Interviewer: What is the target, and where is the site?

Designer: It is the flagellar motor protein MotB from Paraflavitalea sp. BL16E, possibly just one domain. The site is mostly helical, with a glycine in an adjoining loop. The structures and outcomes here are all computed, and none is measured.

Interviewer: The target sequence is: MEVKTKSDSLNMVLTNNLTRSLSREELKEVDVQVLKGVVYISLADNMLYKSGSYEVNERAEQTLSKIAKIIMDYRDYDVLIEGNTDNVPINTANEQMRNIRNNWDLSALRATSVALYLQEHFGVDPKRLTAGGRGEWNPLVANDTELGKQRNRRTQIIITPKLDQFMDLIDKAPEE

The starting binder, a nanobody numbered sequentially along its chain, is: EVQLVESGGGLVQAGGSLRLSCVASGITFSLDNYAWYRQPPGNERDWVATISPVGLYYADSVKGRFTVSRDNAKNTLYLQMNSLEPEDTATYYCWDIYTWIWGQGTLVTVSS

Predicted structure:
């Protein structure tokens, strides 16, 4: 009964190291939570991206550099970058949005931009990165107020066991 | 304690070349990720290039003109800058990605 899980060790060390590395201002824009041994680092989209865009904002450089260090320190884990939106439809008549069909596209492109940023600026191993979008379909809160919509417009960096470990567990399921 | 000291900046004519050096101390140089950044006068700091065990990466504005390299025996990171343009005028910094340590910077001025 004294066996510590890998998730418990990751949770304790990662959260402490990240929180200590963030400034007071950054702590207002970054939320770190642990759920069932998985670490979720949530960042507000208005901090990460240029307005109405999936291009990473230069102001995010310092925060992303600290997250990159944590990712590189925890080599035995994979990283999922998950984009999320509110429920406001993309205005496809807008020229800046011509190639973005809907919130699925926007969220996926935003996640991809963060993955590329981590790889190119900080040298994070791309074999460890997965980028994906959830569109408007993973809200934190109801989309019935502007504050609620703002909370839902977020990107999560999720540190998980490696995908091959998940496949091994599924593959080992008993036949009977 | 990690320290980074840049050198090699100066005045150069457009089309010219310079090589910047960044000498690192207090670290095992070969295990870390390093980057070059630059800060044009009156502007924010821009990423230029990254060297890491997984690859070499360059900003679009410098691809084909700049080359990052390192000499582990000398604990020195290099930025070779060719075909310099006036837009390349900036203070250039090296940065230890792992420790978040910055150098003091070296000024590069490219004249027309």

We begin with T50S. The binder's Thr50, in CDR2, hydrogen-bonds to the backbone of target Glu120 and His121 and rests against His121. Does the change weaken the predicted interaction?

Designer: Yes, it weakens it. Serine keeps the hydrogen bonds but loses the packing, probably because it lacks threonine's methyl group. The starting design remains the incumbent, our best so far.

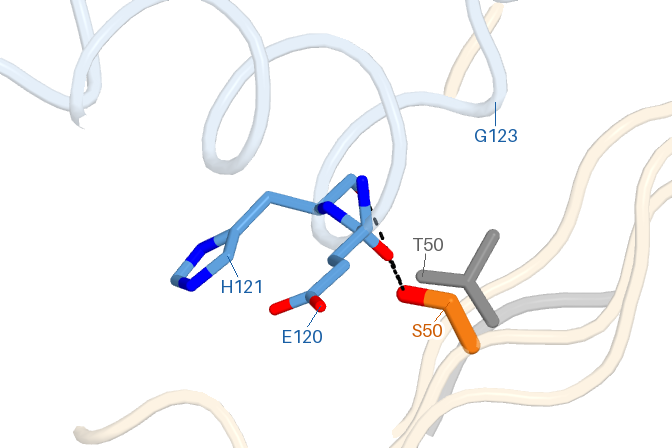
T50S beside target Glu120, His121 and Gly123, with the old side chain gray, the new one orange and target residues blue. In every panel, a dashed line is a polar contact in that particular model; the text counts only contacts that most of the models share.

Interviewer: The binder's Tyr57, also in CDR2, lies against target Gln119 and Glu120. Is Y57H a gain or a loss for predicted binding?

Designer: Seemingly a loss, so tyrosine stays. No reliable pose emerges. Histidine's smaller, more polar ring may cover those residues less well.

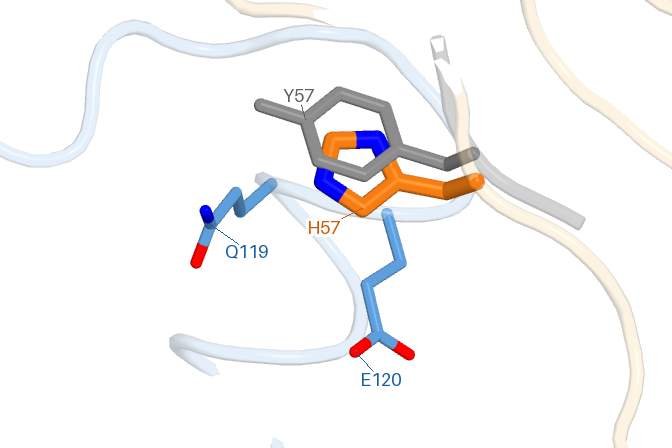
Y57H with target Gln119 and Glu120.

Interviewer: In CDR2, Ser52 only grazes target Gly123. Would the S52A variant be expected to lose grip?

Designer: No, its predicted grip tightens, and it becomes the incumbent. Alanine grazes Gly123 too, so the contacts don't explain the gain.

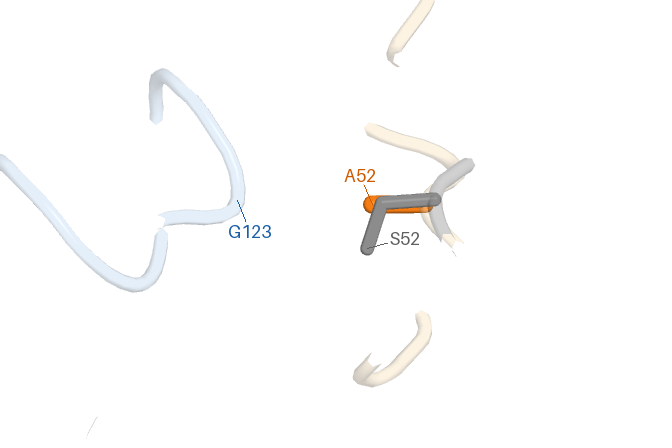
S52A near target Gly123.

Interviewer: Ala35, in the binder's CDR1, has no lasting target contact. How does A35Q change modelled binding?

Designer: It boosts it, and we carry it forward. Glutamine brushes target His121 and Phe122, and binder Ile97 gains packing on target Met72. Meanwhile, binder Asn33 loses a hydrogen bond to the target's Gly123 backbone, and Thr50 no longer packs against His121. The longer side chain may seat the binder slightly differently, to its net benefit.

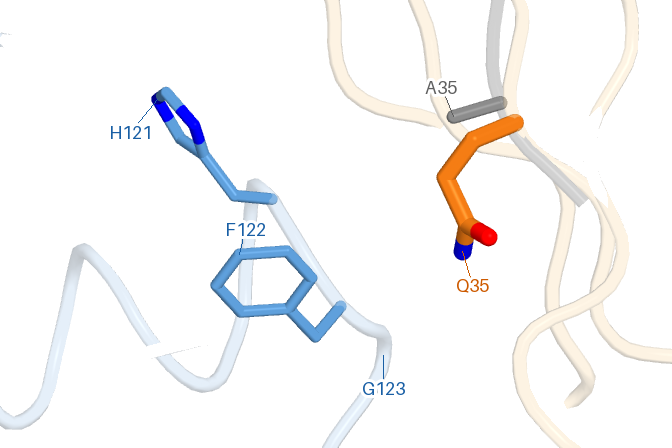
A35Q with target His121, Phe122 and Gly123.

Interviewer: Val54, in CDR2, sits against target Gly123, Asp125 and Pro126. Does V54A weaken the predicted interaction?

Designer: No, it is essentially unaffected, and the incumbent stands. Alanine touches only Pro126, which suggests that valine's other contacts add little.

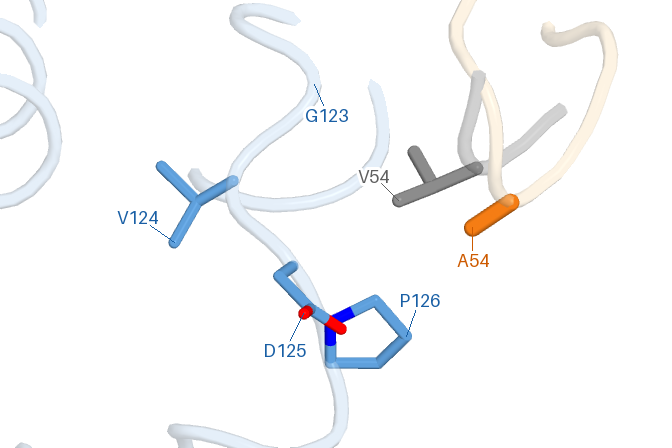
V54A beside target Gly123 through Pro126.

Interviewer: Now N33Y/V54L/I97V. In CDR1, Asn33 hydrogen-bonds to the backbone of target Phe122. Val54 has the contacts just described, and Ile97, in CDR3, nestles against target Met72 and Phe122. Is this a predicted gain or loss?

Designer: Seemingly a large loss, with no trustworthy pose, so none is kept. Tyrosine removes a hydrogen-bonding amide, leucine adds bulk and valine shortens a hydrophobic contact. Any could contribute.

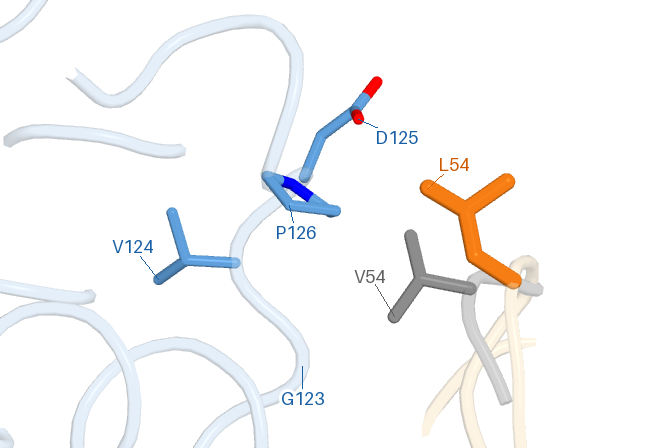
V54L overlaid on the earlier pose, with target Gly123 through Pro126.

Interviewer: The binder's Trp100, in CDR3, lies across target Ser65, Lys66 and Lys69. Would W100N be expected to lose grip?

Designer: Yes, its predicted grip loosens sharply, and its placement becomes uncertain. A small amide probably cannot replace the broad indole ring against the lysines' hydrocarbon stems. We keep tryptophan.

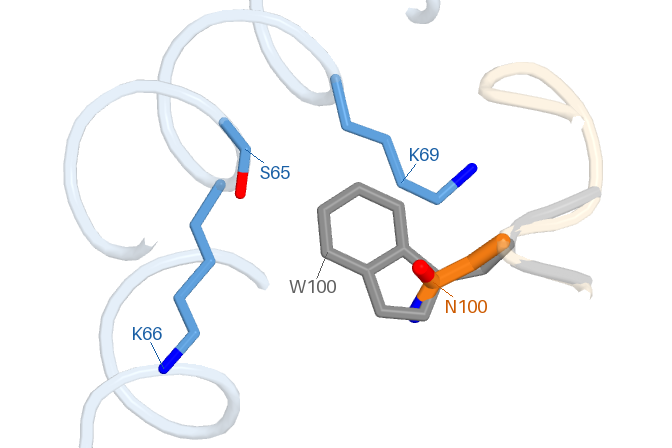
W100N overlaid on the earlier pose, with target Ser65, Lys66 and Lys69.

Interviewer: Return to binder Asn33 and its hydrogen bond to the target's Phe122 backbone. How does N33D change modelled binding?

Designer: It erodes it severely, leaving no dependable pose, and is dropped. Aspartate is similar in size but charged, and cannot donate a hydrogen bond. Backbone carbonyls at a helix end would likely favor a donor.

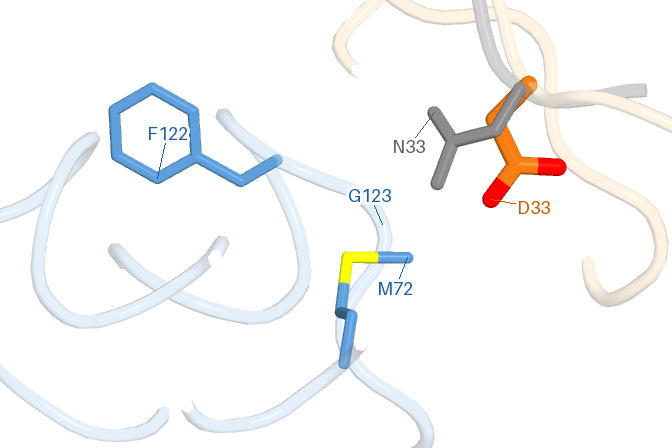
N33D overlaid on the earlier pose, with target Met72, Phe122 and Gly123.

Interviewer: Does N33L, replacing that same hydrogen-bonding residue, weaken the predicted interaction?

Designer: Yes, greatly, and again the pose is uncertain. Leucine is neutral, so charge alone cannot explain both results. The missing amide is the likely common cause, and asparagine stays.

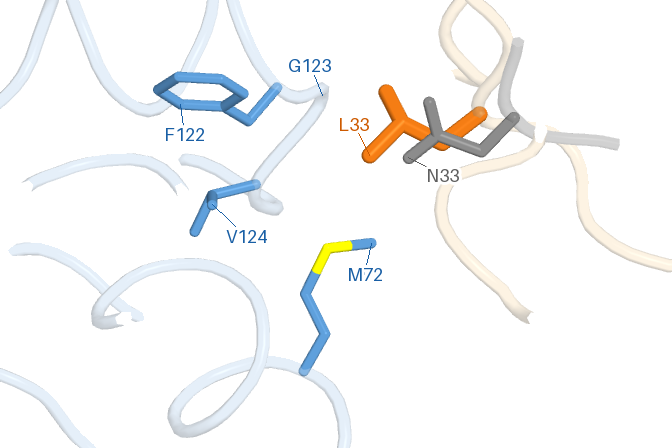
N33L overlaid on the earlier pose, with target Met72, Phe122, Gly123 and Val124.

Interviewer: Next is V54A/Y98L/T99R. Val54 still meets target Gly123, Asp125 and Pro126. In CDR3, Tyr98 touches target Met72 and hydrogen-bonds through its own backbone to target Lys69, while Thr99 has no stable contact. A predicted gain or loss?

Designer: Seemingly a gain, and all three enter the incumbent. Ala54 touches Pro126, Leu98 preserves both of tyrosine's contacts, and Arg99 finds no steady partner. Asn33 regains its hydrogen bond to the target's Gly123 backbone, which may help. V54A alone is neutral, hinting that the CDR3 changes matter, but neither can be credited individually.

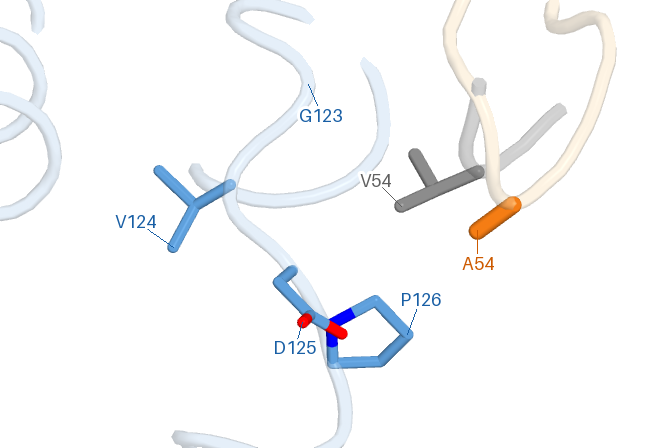
V54A with target Gly123, Val124, Asp125 and Pro126.

Interviewer: Binder Trp100 still covers target Ser65, Lys66 and Lys69. Would W100Y be expected to lose grip?

Designer: Yes, its predicted grip loosens greatly, with no convincing pose, so tryptophan remains. Taken with W100N, this suggests the patch needs the indole's size and shape, beyond just an aromatic ring.

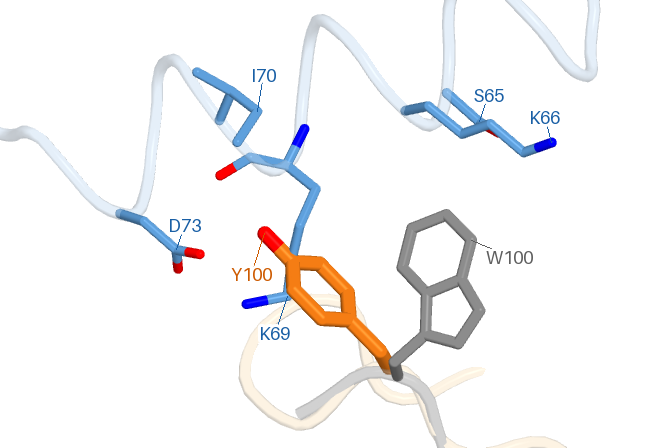
W100Y overlaid on the earlier pose, with target Ser65, Lys66, Lys69, Ile70 and Asp73.

Interviewer: Binder Gln35 lightly touches target His121, Phe122 and Gly123. How does Q35Y change modelled binding?

Designer: It erodes it badly, and glutamine stays. Yet tyrosine packs against His121 and Phe122 and hydrogen-bonds to the Phe122 backbone. Those contacts don't account for the loss; perhaps the rigid ring crowds a space that suits flexible glutamine.

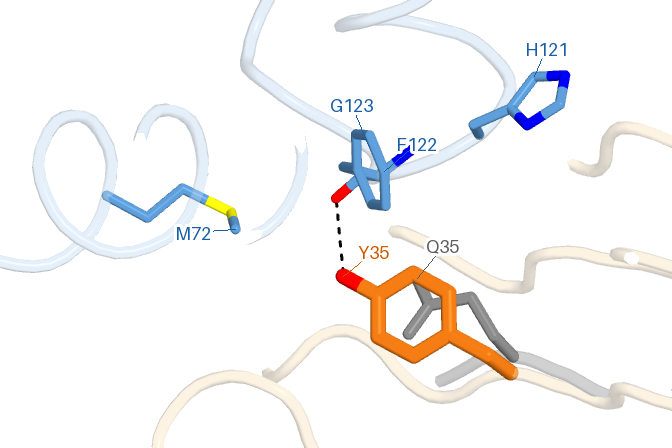
Q35Y with target Met72, His121, Phe122 and Gly123.

Interviewer: Consider A54V/L56T/L98D. In CDR2, Ala54 touches target Pro126 and Leu56 has no persistent contact. Leu98 rests on target Met72, with its backbone bonded to target Lys69. Does this weaken the predicted interaction?

Designer: Yes, drastically, with no reliable pose, so all three are discarded. Putting a charge against hydrophobic Met72 is a plausible cause, but the changes cannot be separated.

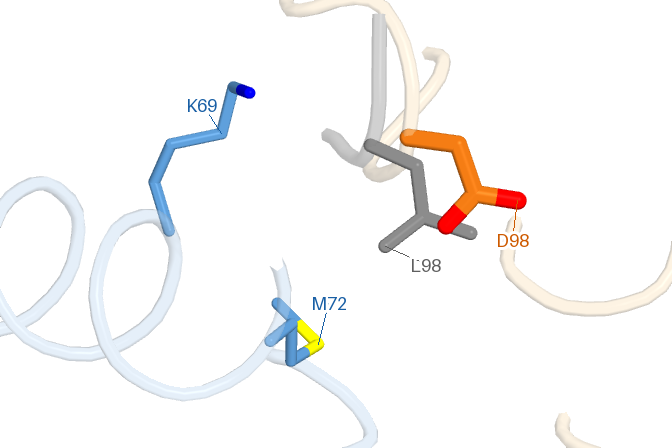
L98D overlaid on the earlier pose, with target Lys69 and Met72.

Interviewer: Binder Thr50 still hydrogen-bonds to the backbone of target Glu120 and His121. Is T50R a predicted gain or loss?

Designer: Seemingly a heavy loss, without a settled pose, so threonine is retained. Arginine is probably too long for a spot where a short hydroxyl-bearing side chain reaches the target backbone.

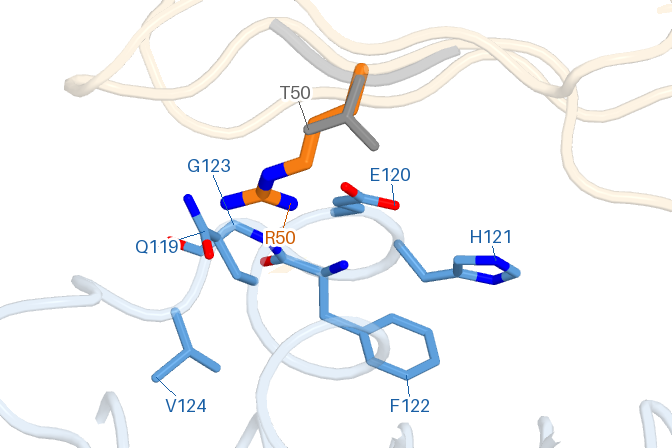
T50R overlaid on the earlier pose, with target Gln119 through Val124.

Interviewer: Leu31, in the binder's CDR1, makes no steady contact with the target. Would L31I be expected to lose grip?

Designer: No, its predicted grip stays about the same, and the incumbent holds. Isoleucine makes no regular contact either, which probably explains the indifference.

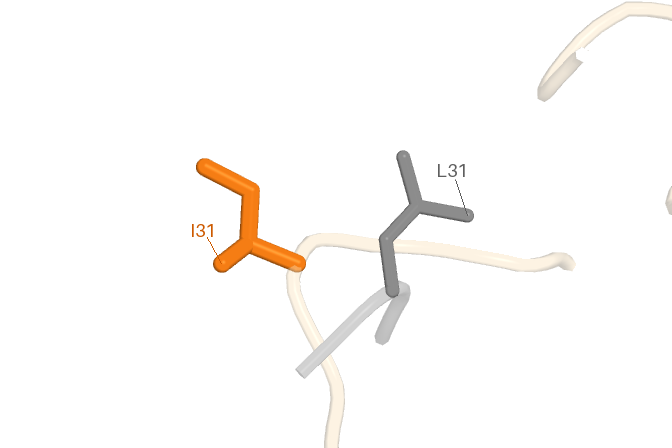
L31I, with no target residue close enough to draw.

Interviewer: Which design is best overall?

Designer: The one carrying A35Q/S52A/V54A/Y98L/T99R. It is predicted to bind far better than the start, with a confidently modelled interface.

Its sequence is: EVQLVESGGGLVQAGGSLRLSCVASGITFSLDNYQWYRQPPGNERDWVATIAPAGLYYADSVKGRFTVSRDNAKNTLYLQMNSLEPEDTATYYCWDILRWIWGQGTLVTVSS

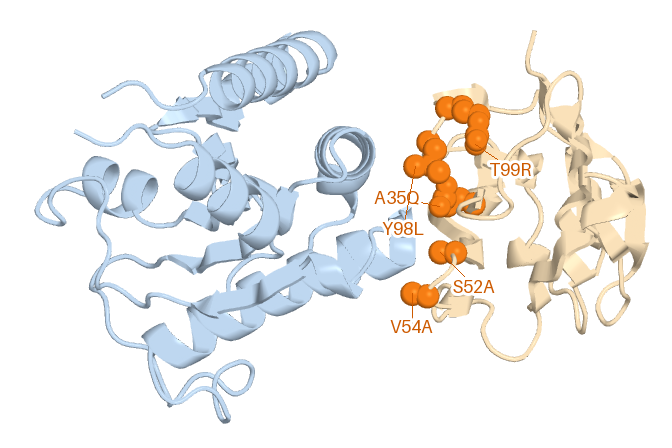
The final complex, with the target pale blue, the binder pale orange and side chains that differ from the start as orange spheres.

Interviewer: What does this target want from a binder?

Designer: The predictions favor compact hydrogen-bonding side chains facing the target backbone from Glu120 to Gly123, namely Asn33 and Thr50. They also favor broad rings, with Trp100 across target Ser65, Lys66 and Lys69, and Tyr57 against Gln119 and Glu120. Hydrophobic Ile97 and Leu98 cover target Met72. Glutamine suits binder position 35 and alanine suits 52, while 54 accepts alanine or valine.

The binder's Tyr37 meets target Glu61, Trp47 meets Glu120 and His121, and Trp95 meets Ser65 and Phe122, though no round tests them. Binder Asp46 sits near the like-charged target Glu58, an untested possible liability.

The predictions argue against losing the amide at 33, shrinking the rings at 57 or 100, or placing tyrosine at 35, serine or arginine at 50, and possibly a charge at 98.